# Antibody Fv design against a LytTR family DNA-binding domain-containing protein from Agathobacter sp.

Target sequence: MPYNDIMYIEKNGHDVILHTTSNVFVERISLNEISKRLPVFFIRAHKSYIVNINKVLSLRINELFLPNNVTIPVSRSYLTNIKKKLLEIAR

Starting Fv, numbered sequentially along each chain: VH: EVQLVESGGGLVQPGGSLRLSCAASGFTFSDYNMNWVRQAPGKGLEWVGFIVNKAEFDTTEYSTSVKGRFTISRDNSKNTLYLQMNSLRAEDTAVYYCARENEDGAFDFWGQGTLVTVSS VL: DIQMTQSPSSLSASVGDRVTITCRASSSVSSVHWYQQKPGKAPKLLIYDKSKLQSGVPSRFSGSGSGTDYTLTISSLQPEDFATYYCQQTYSVVVTFGQGTKLEIK

A model of the two together, with the target as the first chain:
């Protein structure tokens, strides 16, 4: 599966849900473990979310906006790094 | 058991410098955001700044009252948090606490505090 | 910065009373936490993320609210609850505390 097709990854108990533009996949793994296997354009946004920074449309006061009207909360500890990454891709 | 112990407080003249330490034990120190909070005598709590749990990002943030004068750092191999305070002013007089941040952003464990007095 | 304003600044109450302390944010927040501080001691976390009870905290403490308005409630005041209480937002990168509420037990 092409990693860039994944929009975001969500914690679901002992599993994660991989949300793509067309499909949803479930994998038995923690967010911490899957993050070790992900390309550098995946970034932790929240205790429950990892996002593909290339899919982010905008950042509004602690929320990331993605396609399909998806919003992802951003925890305070990740906000500065996310702002830095968004500036680097100059969108 | 989680323990945080601040040290390095004392009396210092205006314009001086002081470095505080916070020794951590009982948890995986490198996994946690760490915060400094101060409390002037008879006053409320004031956040000073924090450092993120993933040191490879080297991310810190400060309150406007201390930005440019104070520097937070950590040494994960020594389980120690630091606060370097420069250009100290009388209004920096306070008890300084270190605190561990939980996953929801709350400060779930605090040290006992160390007193910094800035006086001529 | 997001200002946190507590009300009241101080109050006296009797053992067994229900006590309510409010905290108002200057703009909408999603994370409010509550701390107890006794004289000469560090603050202690009571309630986090609006309404979650910290381990080891008695169930007479509860939290509620949303947006800009948050409440800490002590359902039946005990003598050991004499303290100053602080609310805190950690929604923004810059953390702010309320000014505190001093609770005196009559």
């Amino acid at each position: 599966m092409p990693y860039n097709d994944i929009m975001y990854i969500e914690k679901n108990g002992h599993d994660v849900i991989l949300h793509t533009t067309s499909n949803v996949f479930v994998e038995r793994i923690s967010l911490n473990e899957i993050s070790k296997r992900l390309p550098v354009f995946f970034i932790r946004a929240h205790k429950s979310y990892i996002v593909n920074i290339n899919k982010v449309l905008s950042l509004r006061i602690n929320e990331l906006f993605l396609p399909n009207n998806v919003t992802i909360p951003v925890s305070r500890s990740y906000l500065t790094n996310i702002k830095k990454k968004l500036l680097e891709i100059a969108r | 058991e989680v323990q945080l112990v601040e040290s390095g407080g004392g009396l210092v003249q205006p314009g001086g410098s002081l470095r505080l330490s916070c020794a951590a034990s009982g948890f995986t120190f490198s996994d946690y955001n760490m915060n400094w909070v101060r409390q002037a005598p008879g006053k409320g709590l004031e956040w000073v700044g924090f450092i993120v749990n993933k040191a490879e990002f080297d991310t810190t943030e400060y309150s406007t009252s201390v930005k440019g004068r104070f520097t937070i750092s950590r040494d994960n191999s020594k389980n120690t948090l630091y606060l370097q305070m420069n250009s100290l002013r009388a209004e920096d007089t306070a008890v300084y606490y270190c605190a561990r941040e939980n996953e929801d952003g709350a400060f779930d464990f605090w040290g006992q505090g160390t007193l910094v007095t800035v006086s001529s | 910065d997001i200002q946190m304003t507590q009300s009241p600044s101080s109050l006296s109450a009797s053992v067994g009373d229900r006590v309510t302390i409010t905290c108002r944010a200057s703009s909408s927040v999603s994370s409010v936490h509550w701390y107890q501080q006794k004289p000469g001691k560090a603050p202690k976390l009571l309630i986090y993320d609006k309404s979650k009870l910290q381990s080891g905290v008695p169930s007479r403490f509860s939290g509620s609210g949303s947006g800009t308005d948050y409440t800490l409630t002590i359902s039946s005041l005990q003598p050991e609850d004499f303290a100053t209480y602080y609310c805190q937002q950690t929604y923004s990168v810059v953390v702010t505390f309320g000014q505190g509420t001093k609770l005196e037990i009559k």

Nothing was tested experimentally; all structures and effects on binding are model predictions.

## Step 1

Heavy Thr59Ser and Glu103Gln, with light Thr90Val and Val93Lys, ranked lower than the starting design, which remained the parent sequence. Heavy Thr59 had rested against target Thr80, while light Val93 had lain against target Leu79 and made a backbone hydrogen bond to target Arg76. Both substitutions at these contacts removed a branched side chain, possibly loosening the fit, but the variant could not be placed reliably.

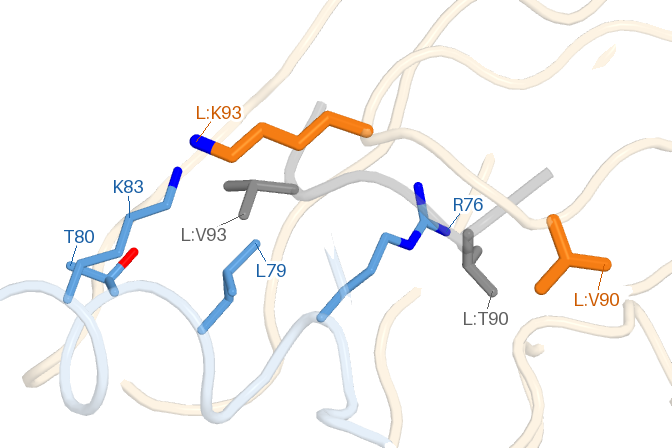
Light Val93Lys and Thr90Val near target Arg76, Leu79, Thr80 and Lys83, with old side chains gray, new ones orange and target residues blue. The close-ups each come from a single predicted structure, whose polar contacts are dashed; the text goes by what most predictions agree on, which may be fewer bonds.

## Step 2

Heavy Glu103Gln with light Thr90Ser was a predicted loss. These CDR-H3 and CDR-L3 positions had only grazed target Lys47 and Arg76, respectively. Losing an acid near the lysine may have mattered, though such faint contacts and an uncertain variant pose explained little.

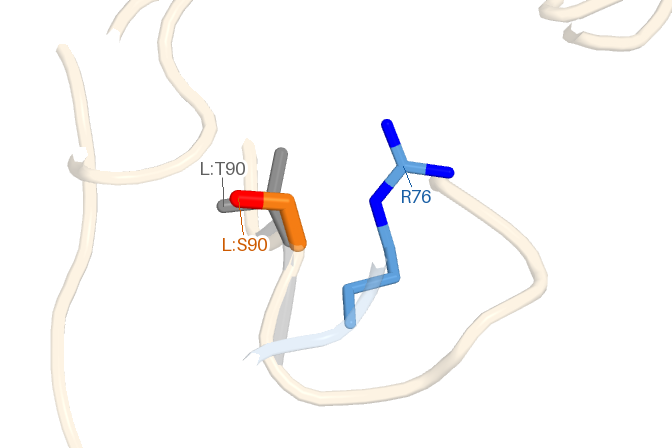
Light Thr90Ser beside target Arg76, overlaid on the parent pose.

## Step 3

Heavy Val52Tyr and Thr59Asn, both in CDR-H2, came out behind in the prediction. The valine had brushed target Ser77, and the threonine had leaned on target Thr80. A bulky ring or the lost threonine methyl might have disturbed this patch, but no dependable pose emerged.

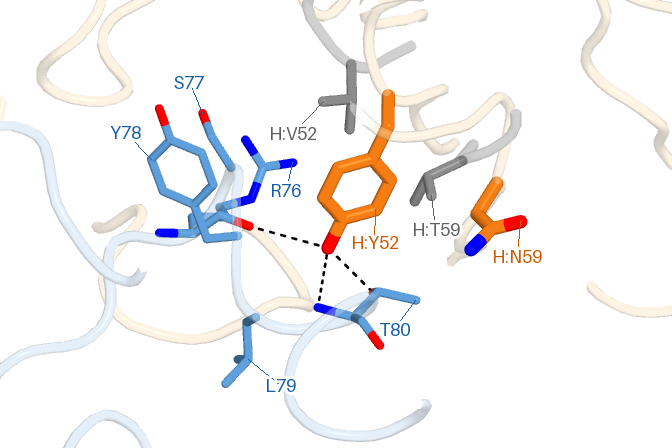
Heavy Val52Tyr and Thr59Asn beside target Arg76 through Thr80.

## Step 4

Heavy Phe57Ala, Glu101Lys and Asp104Ser, with light Val93Asp, were disfavored by the calculation. In CDR-H3, heavy Glu101 and Asp104 had formed salt bridges with target Arg76 and Lys47. Both acids were removed, one for a charge that would repel arginine, along with the ring that had met target Asn81. Any of these could have left the binding mode unresolved.

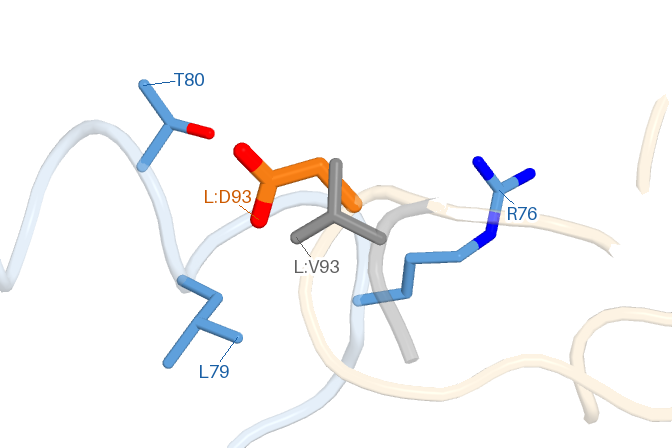
Light Val93Asp near target Arg76, Leu79 and Thr80, overlaid on the parent pose.

## Step 5

Light Thr90Ala and Ser92Asp ranked about level with the parent sequence, which was retained. Light Asp92 gained a hydrogen bond to target Arg76, though through its backbone rather than its new acid. Heavy Glu103 paired with target Lys47, and light Lys52 no longer sat near that like charge. These apparently helpful changes brought no net predicted benefit.

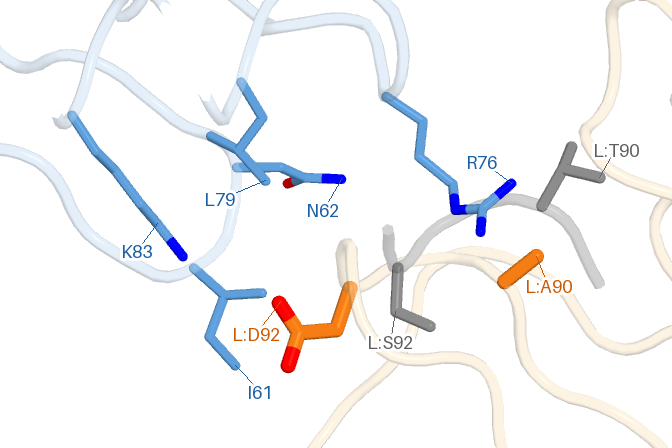
Light Ser92Asp and Thr90Ala near target Ile61, Asn62 and Arg76.

## Step 6

Heavy Phe57Met with light Thr90Ser, Tyr91Trp and Val93Pro was predicted to bind worse. Light Tyr91 had nestled against target Ile61 and Asn62, with a backbone hydrogen bond to the latter. A larger ring and a proline may have distorted CDR-L3, which relied on backbone bonds, but the new pose was too uncertain to tell.

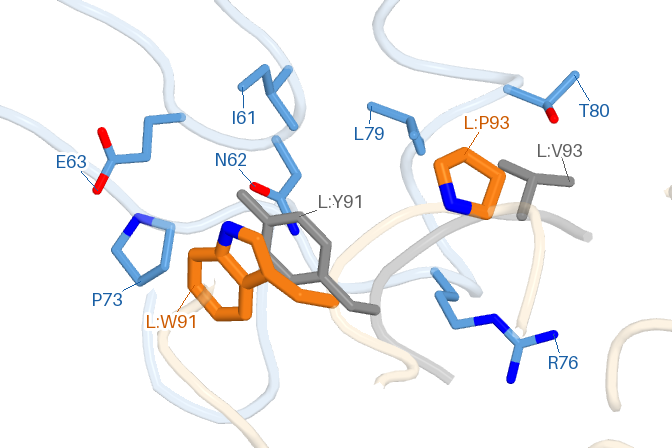
Light Tyr91Trp and Val93Pro near target Ile61, Asn62, Arg76 and Leu79.

## Step 7

Heavy Glu56Gln and Asp58Tyr left the ranking essentially unchanged and were not kept. Neither CDR-H2 position had held a steady target contact. The glutamine now reached target Tyr78, while the new tyrosine stayed unengaged, suggesting that this pose depended little on either acid.

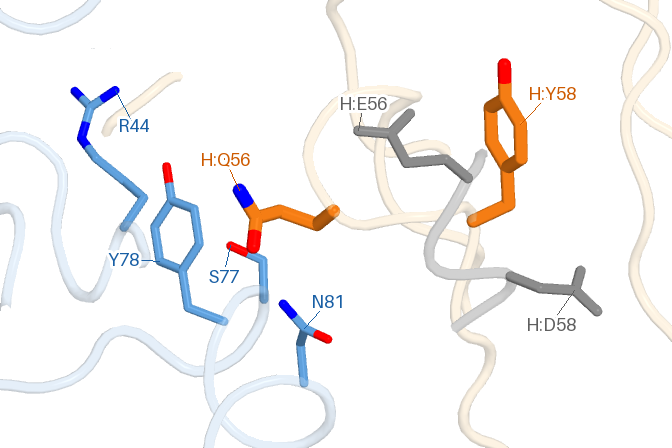
Heavy Glu56Gln and Asp58Tyr near target Ser77, Tyr78 and Asn81, with the parent overlaid on the new pose.

## Step 8

A predicted loss followed heavy Glu101Tyr with light Thr90Tyr, Val93Glu and Val95Tyr. All four positions had adjoined target Arg76, with heavy Glu101 supplying its salt bridge. Exchanging that acid and two small residues for rings plausibly crowded the arginine and removed its charge partner. The model settled on no clear arrangement.

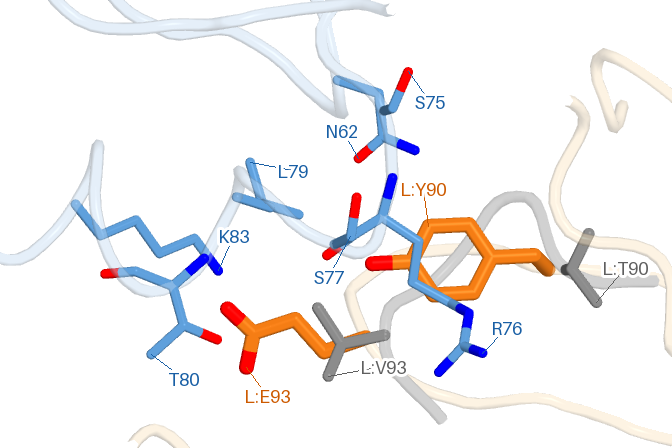
Light Val93Glu and Thr90Tyr near target Asn62, Arg76 and Leu79, overlaid on the parent pose.

## Step 9

Heavy Asn35Gln and Phe107Tyr, with light Thr90Pro and Tyr91Phe, ranked lower. Heavy Asn35, in CDR-H1, had hydrogen-bonded to target Arg76, which heavy Phe107 and light Thr90 also skimmed. A longer amide could have missed that bond, or proline could have reshaped CDR-L3; without a reliable pose, the cause stayed open.

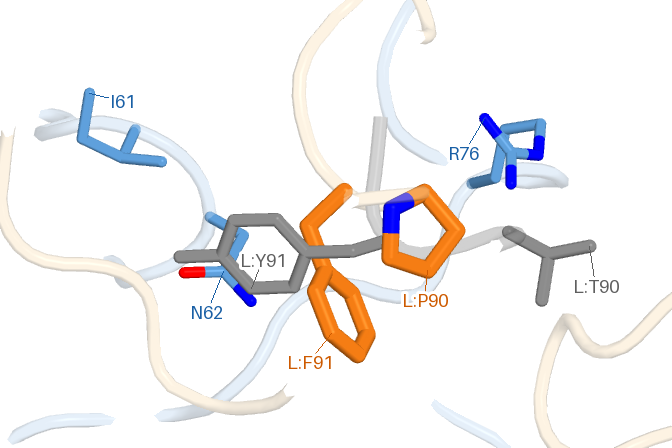
Light Tyr91Phe and Thr90Pro near target Ile61, Asn62 and Arg76.

## Step 10

Heavy Phe57Tyr and Thr59Ser, with light Tyr91Thr and Val93Ile, roughly tied in the prediction, so the parent sequence stood. The pose shifted. Heavy Tyr57 added a hydrogen bond to target Asn81 and contact with target Tyr78, while light Ile93 extended to target Lys83. Heavy Glu103 took over the salt bridge to target Lys47 from heavy Asp104.

However, heavy Ser59 scarcely reached target Thr80, and light Thr91 lost target Ile61 and the backbone bond to target Asn62, which gained a bond from light Ser30. Gains and losses appeared to cancel.

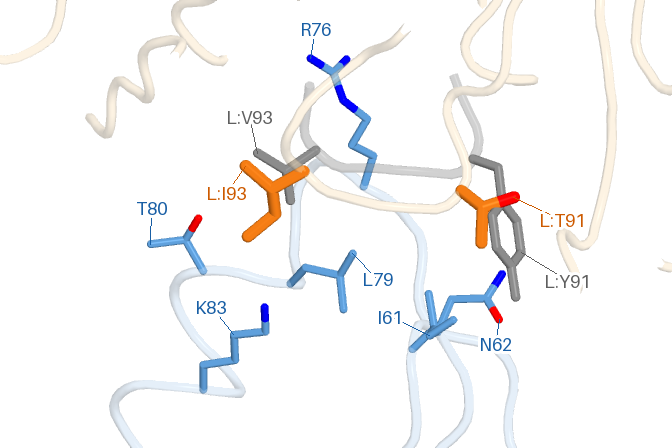
Light Val93Ile and Tyr91Thr near target Ile61, Asn62, Leu79 and Lys83.

## Step 11

The calculation disfavored heavy Asn35Ile and Phe50Arg combined with light Thr90Val and Tyr91Leu. Heavy Phe50 had lain against target Arg76 and Ser77. The substitutions put a positive charge beside that arginine and removed the amide that had bonded to it, a plausible reason why no trustworthy pose was found.

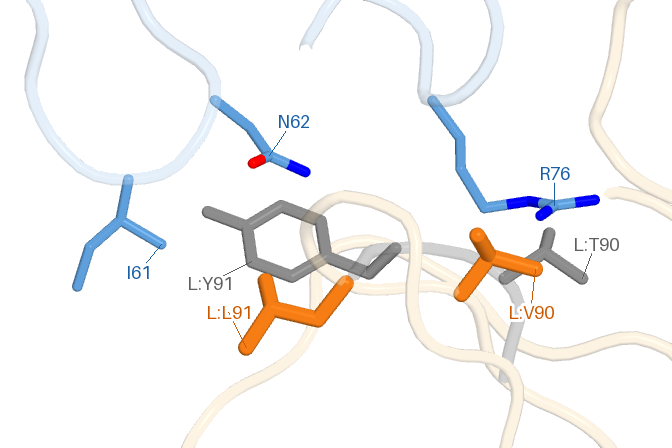
Light Tyr91Leu and Thr90Val near target Ile61, Asn62 and Arg76, overlaid on the parent pose.

## Step 12

Heavy Val52Leu and Phe57Gly, with light Ser31Tyr and Val94Ile, came out behind in the prediction. Neither light position had touched the target consistently. Glycine removed the ring beside target Asn81 and may have made CDR-H2 more flexible, although the variant's placement was too doubtful to confirm this.

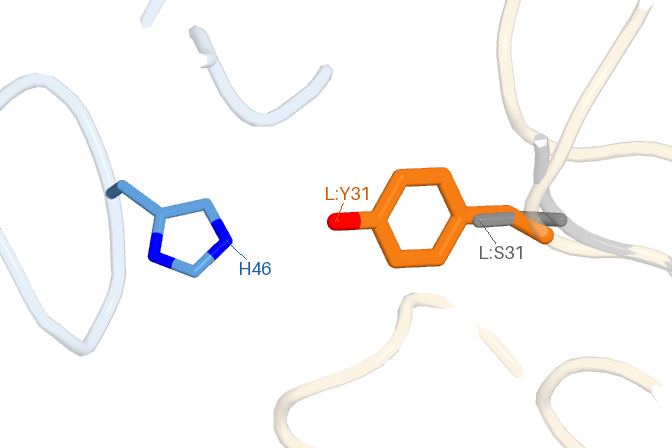
Light Ser31Tyr near target His46, overlaid on the parent pose.

## Step 13

Heavy Asp58Tyr and Gly105Asp, with light Thr90Ser and Val94Ala, produced a predicted gain and became the parent sequence. In CDR-H3, heavy Asp105 now pressed against target Arg76, where glycine had made no lasting contact. Heavy Tyr58 and light Ala94 stayed off the target, and light Ser90 remained marginal. Added surface and negative charge beside the arginine offered the likeliest explanation, though no variant isolated the aspartate.

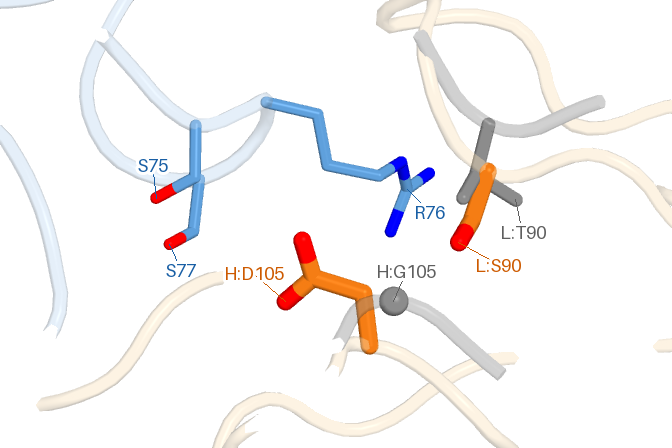
Heavy Gly105Asp and light Thr90Ser near target Ser75, Arg76 and Ser77.

## Step 14

Heavy Phe50Leu, Val52Ala and Asp105Ile, with light Tyr91Arg, ranked far lower than the new parent sequence. Heavy Phe50 and Asp105 had both flanked target Arg76, heavy Val52 had met target Ser77, and light Tyr91 had held target Asn62. Stripping both a ring and an acid from around the arginine may have been costly, but the unresolved pose singled out no substitution.

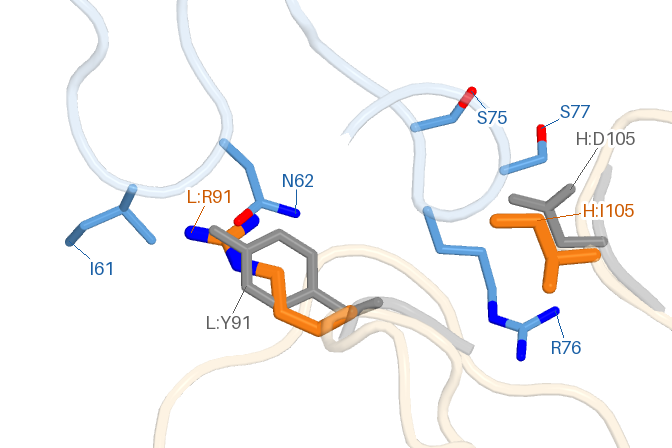
Light Tyr91Arg and heavy Asp105Ile near target Asn62, Arg76 and Ser77, overlaid on the parent pose.

## Step 15

Heavy Val52Arg and Asp104Asn were predicted to bind far better, and both were carried forward. Where valine had simply touched target Ser77, the long arginine donated a hydrogen bond to the backbone of target Arg76. Nearby, heavy Glu56 now met target Ser77 and bonded to the backbone of target Leu79 and Thr80, in a helix. Heavy Asn104 stayed against target Lys47 without the salt bridge. The richer CDR-H2 network probably outweighed that loss, although the substitutions were not tried separately.

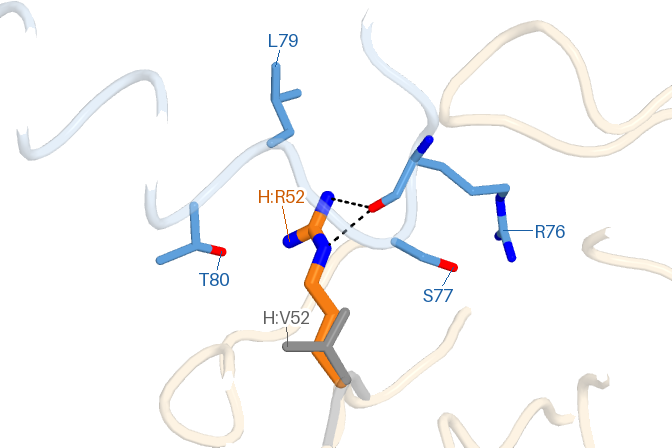
Heavy Val52Arg near target Arg76, Ser77, Leu79 and Thr80, with the parent overlaid on the new pose.

## Step 16

Heavy Glu101Asn and Asn104Asp, with light Ser90Asp and Val93Asn, ranked lower and were dropped. Heavy Asn101 kept a hydrogen bond to target Ser77 but lost the salt bridge to target Arg76, and light Asn93 lost its backbone bond to that arginine. Heavy Asp104 restored the salt bridge to target Lys47 without rescuing the variant, suggesting that the arginine contacts mattered more.

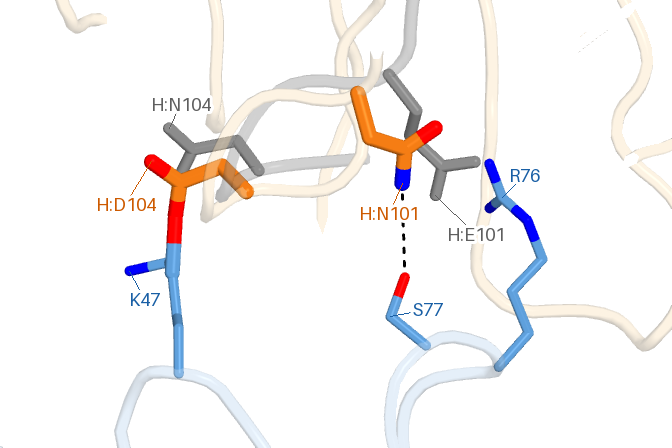
Heavy Glu101Asn and Asn104Asp near target Lys47, Arg76 and Ser77.

## Step 17

Heavy Phe57Trp with light Lys50Ala, Tyr91Arg and Val95Ala came out ahead in the prediction and became the parent sequence. Light Arg91 stayed against target Asn62, bonded to the backbone of target Asn62 and Val74, and formed a salt bridge with target Glu63 on a strand. Heavy Trp57 hydrogen-bonded to target Asn81, which phenylalanine's ring could not do. Light Ala95 eased away from target Arg76, and light Ala50 made no steady contact.

The new polar bonds probably helped. Light Tyr91Arg had also appeared in step 14, so its value may have depended on the surrounding residues.

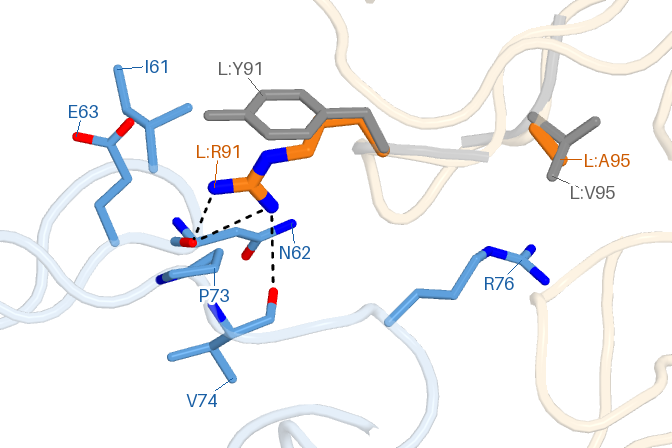
Light Tyr91Arg and Val95Ala near target Asn62, Glu63, Val74 and Arg76.

## Step 18

Heavy Asp105Phe with light Arg91Lys gave a large predicted loss, leaving the parent sequence in place. The aspartate had lain against target Arg76 and bonded to target Ser77; phenylalanine offered neither its charge nor its hydrogen-bonding ability. Lysine kept the positive charge but lacked the branched guanidinium suited to bridging target Asn62, Glu63 and Val74. Either could explain why no convincing pose remained.

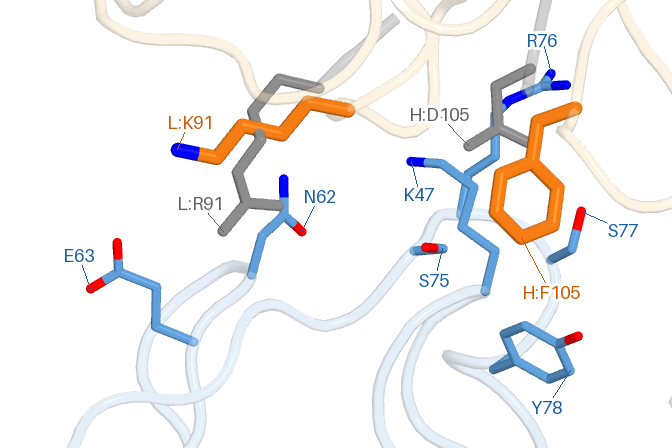
Heavy Asp105Phe and light Arg91Lys near target Asn62, Glu63, Arg76 and Ser77.

## Final design and what the predictions favored

The best design combined the substitutions of steps 13, 15 and 17. It ranked far higher than the start, with a confidently modelled interface.

Final sequence: VH: EVQLVESGGGLVQPGGSLRLSCAASGFTFSDYNMNWVRQAPGKGLEWVGFIRNKAEWYTTEYSTSVKGRFTISRDNSKNTLYLQMNSLRAEDTAVYYCARENENDAFDFWGQGTLVTVSS VL: DIQMTQSPSSLSASVGDRVTITCRASSSVSSVHWYQQKPGKAPKLLIYDASKLQSGVPSRFSGSGSGTDYTLTISSLQPEDFATYYCQQSRSVAATFGQGTKLEIK

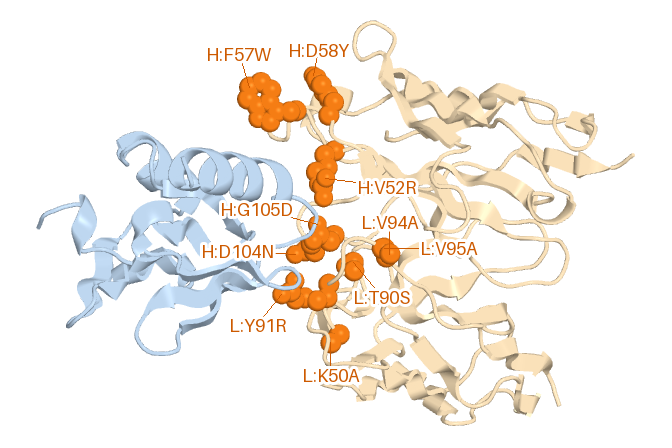
The final complex, with the target pale blue, the binder pale orange and side chains that differ from the start shown as orange spheres.

The predictions favored enclosing the target's Arg76–Ser77 loop with acids at heavy 101 and 105, an aromatic ring at heavy 50, and backbone hydrogen bonds from light 92 and 93. Along the adjoining helix, they favored hydrogen-bonding side chains: heavy Arg52 reached target Thr80 and the Arg76 backbone, heavy Glu56 bonded to target Leu79 through Asn81, heavy Thr59 met target Thr80, and heavy Trp57 met target Asn81. Arginine at light 91 suited target Glu63 and the nearby backbone. A neutral amide at heavy 104 sufficed for target Lys47, which also paired with light Asp49.

Variants that replaced heavy Glu101, Asp105 or Phe50, or put rings or prolines at light 90, 93 or 95, were all disfavored. Every step combined substitutions, so these preferences remained inferences about individual positions.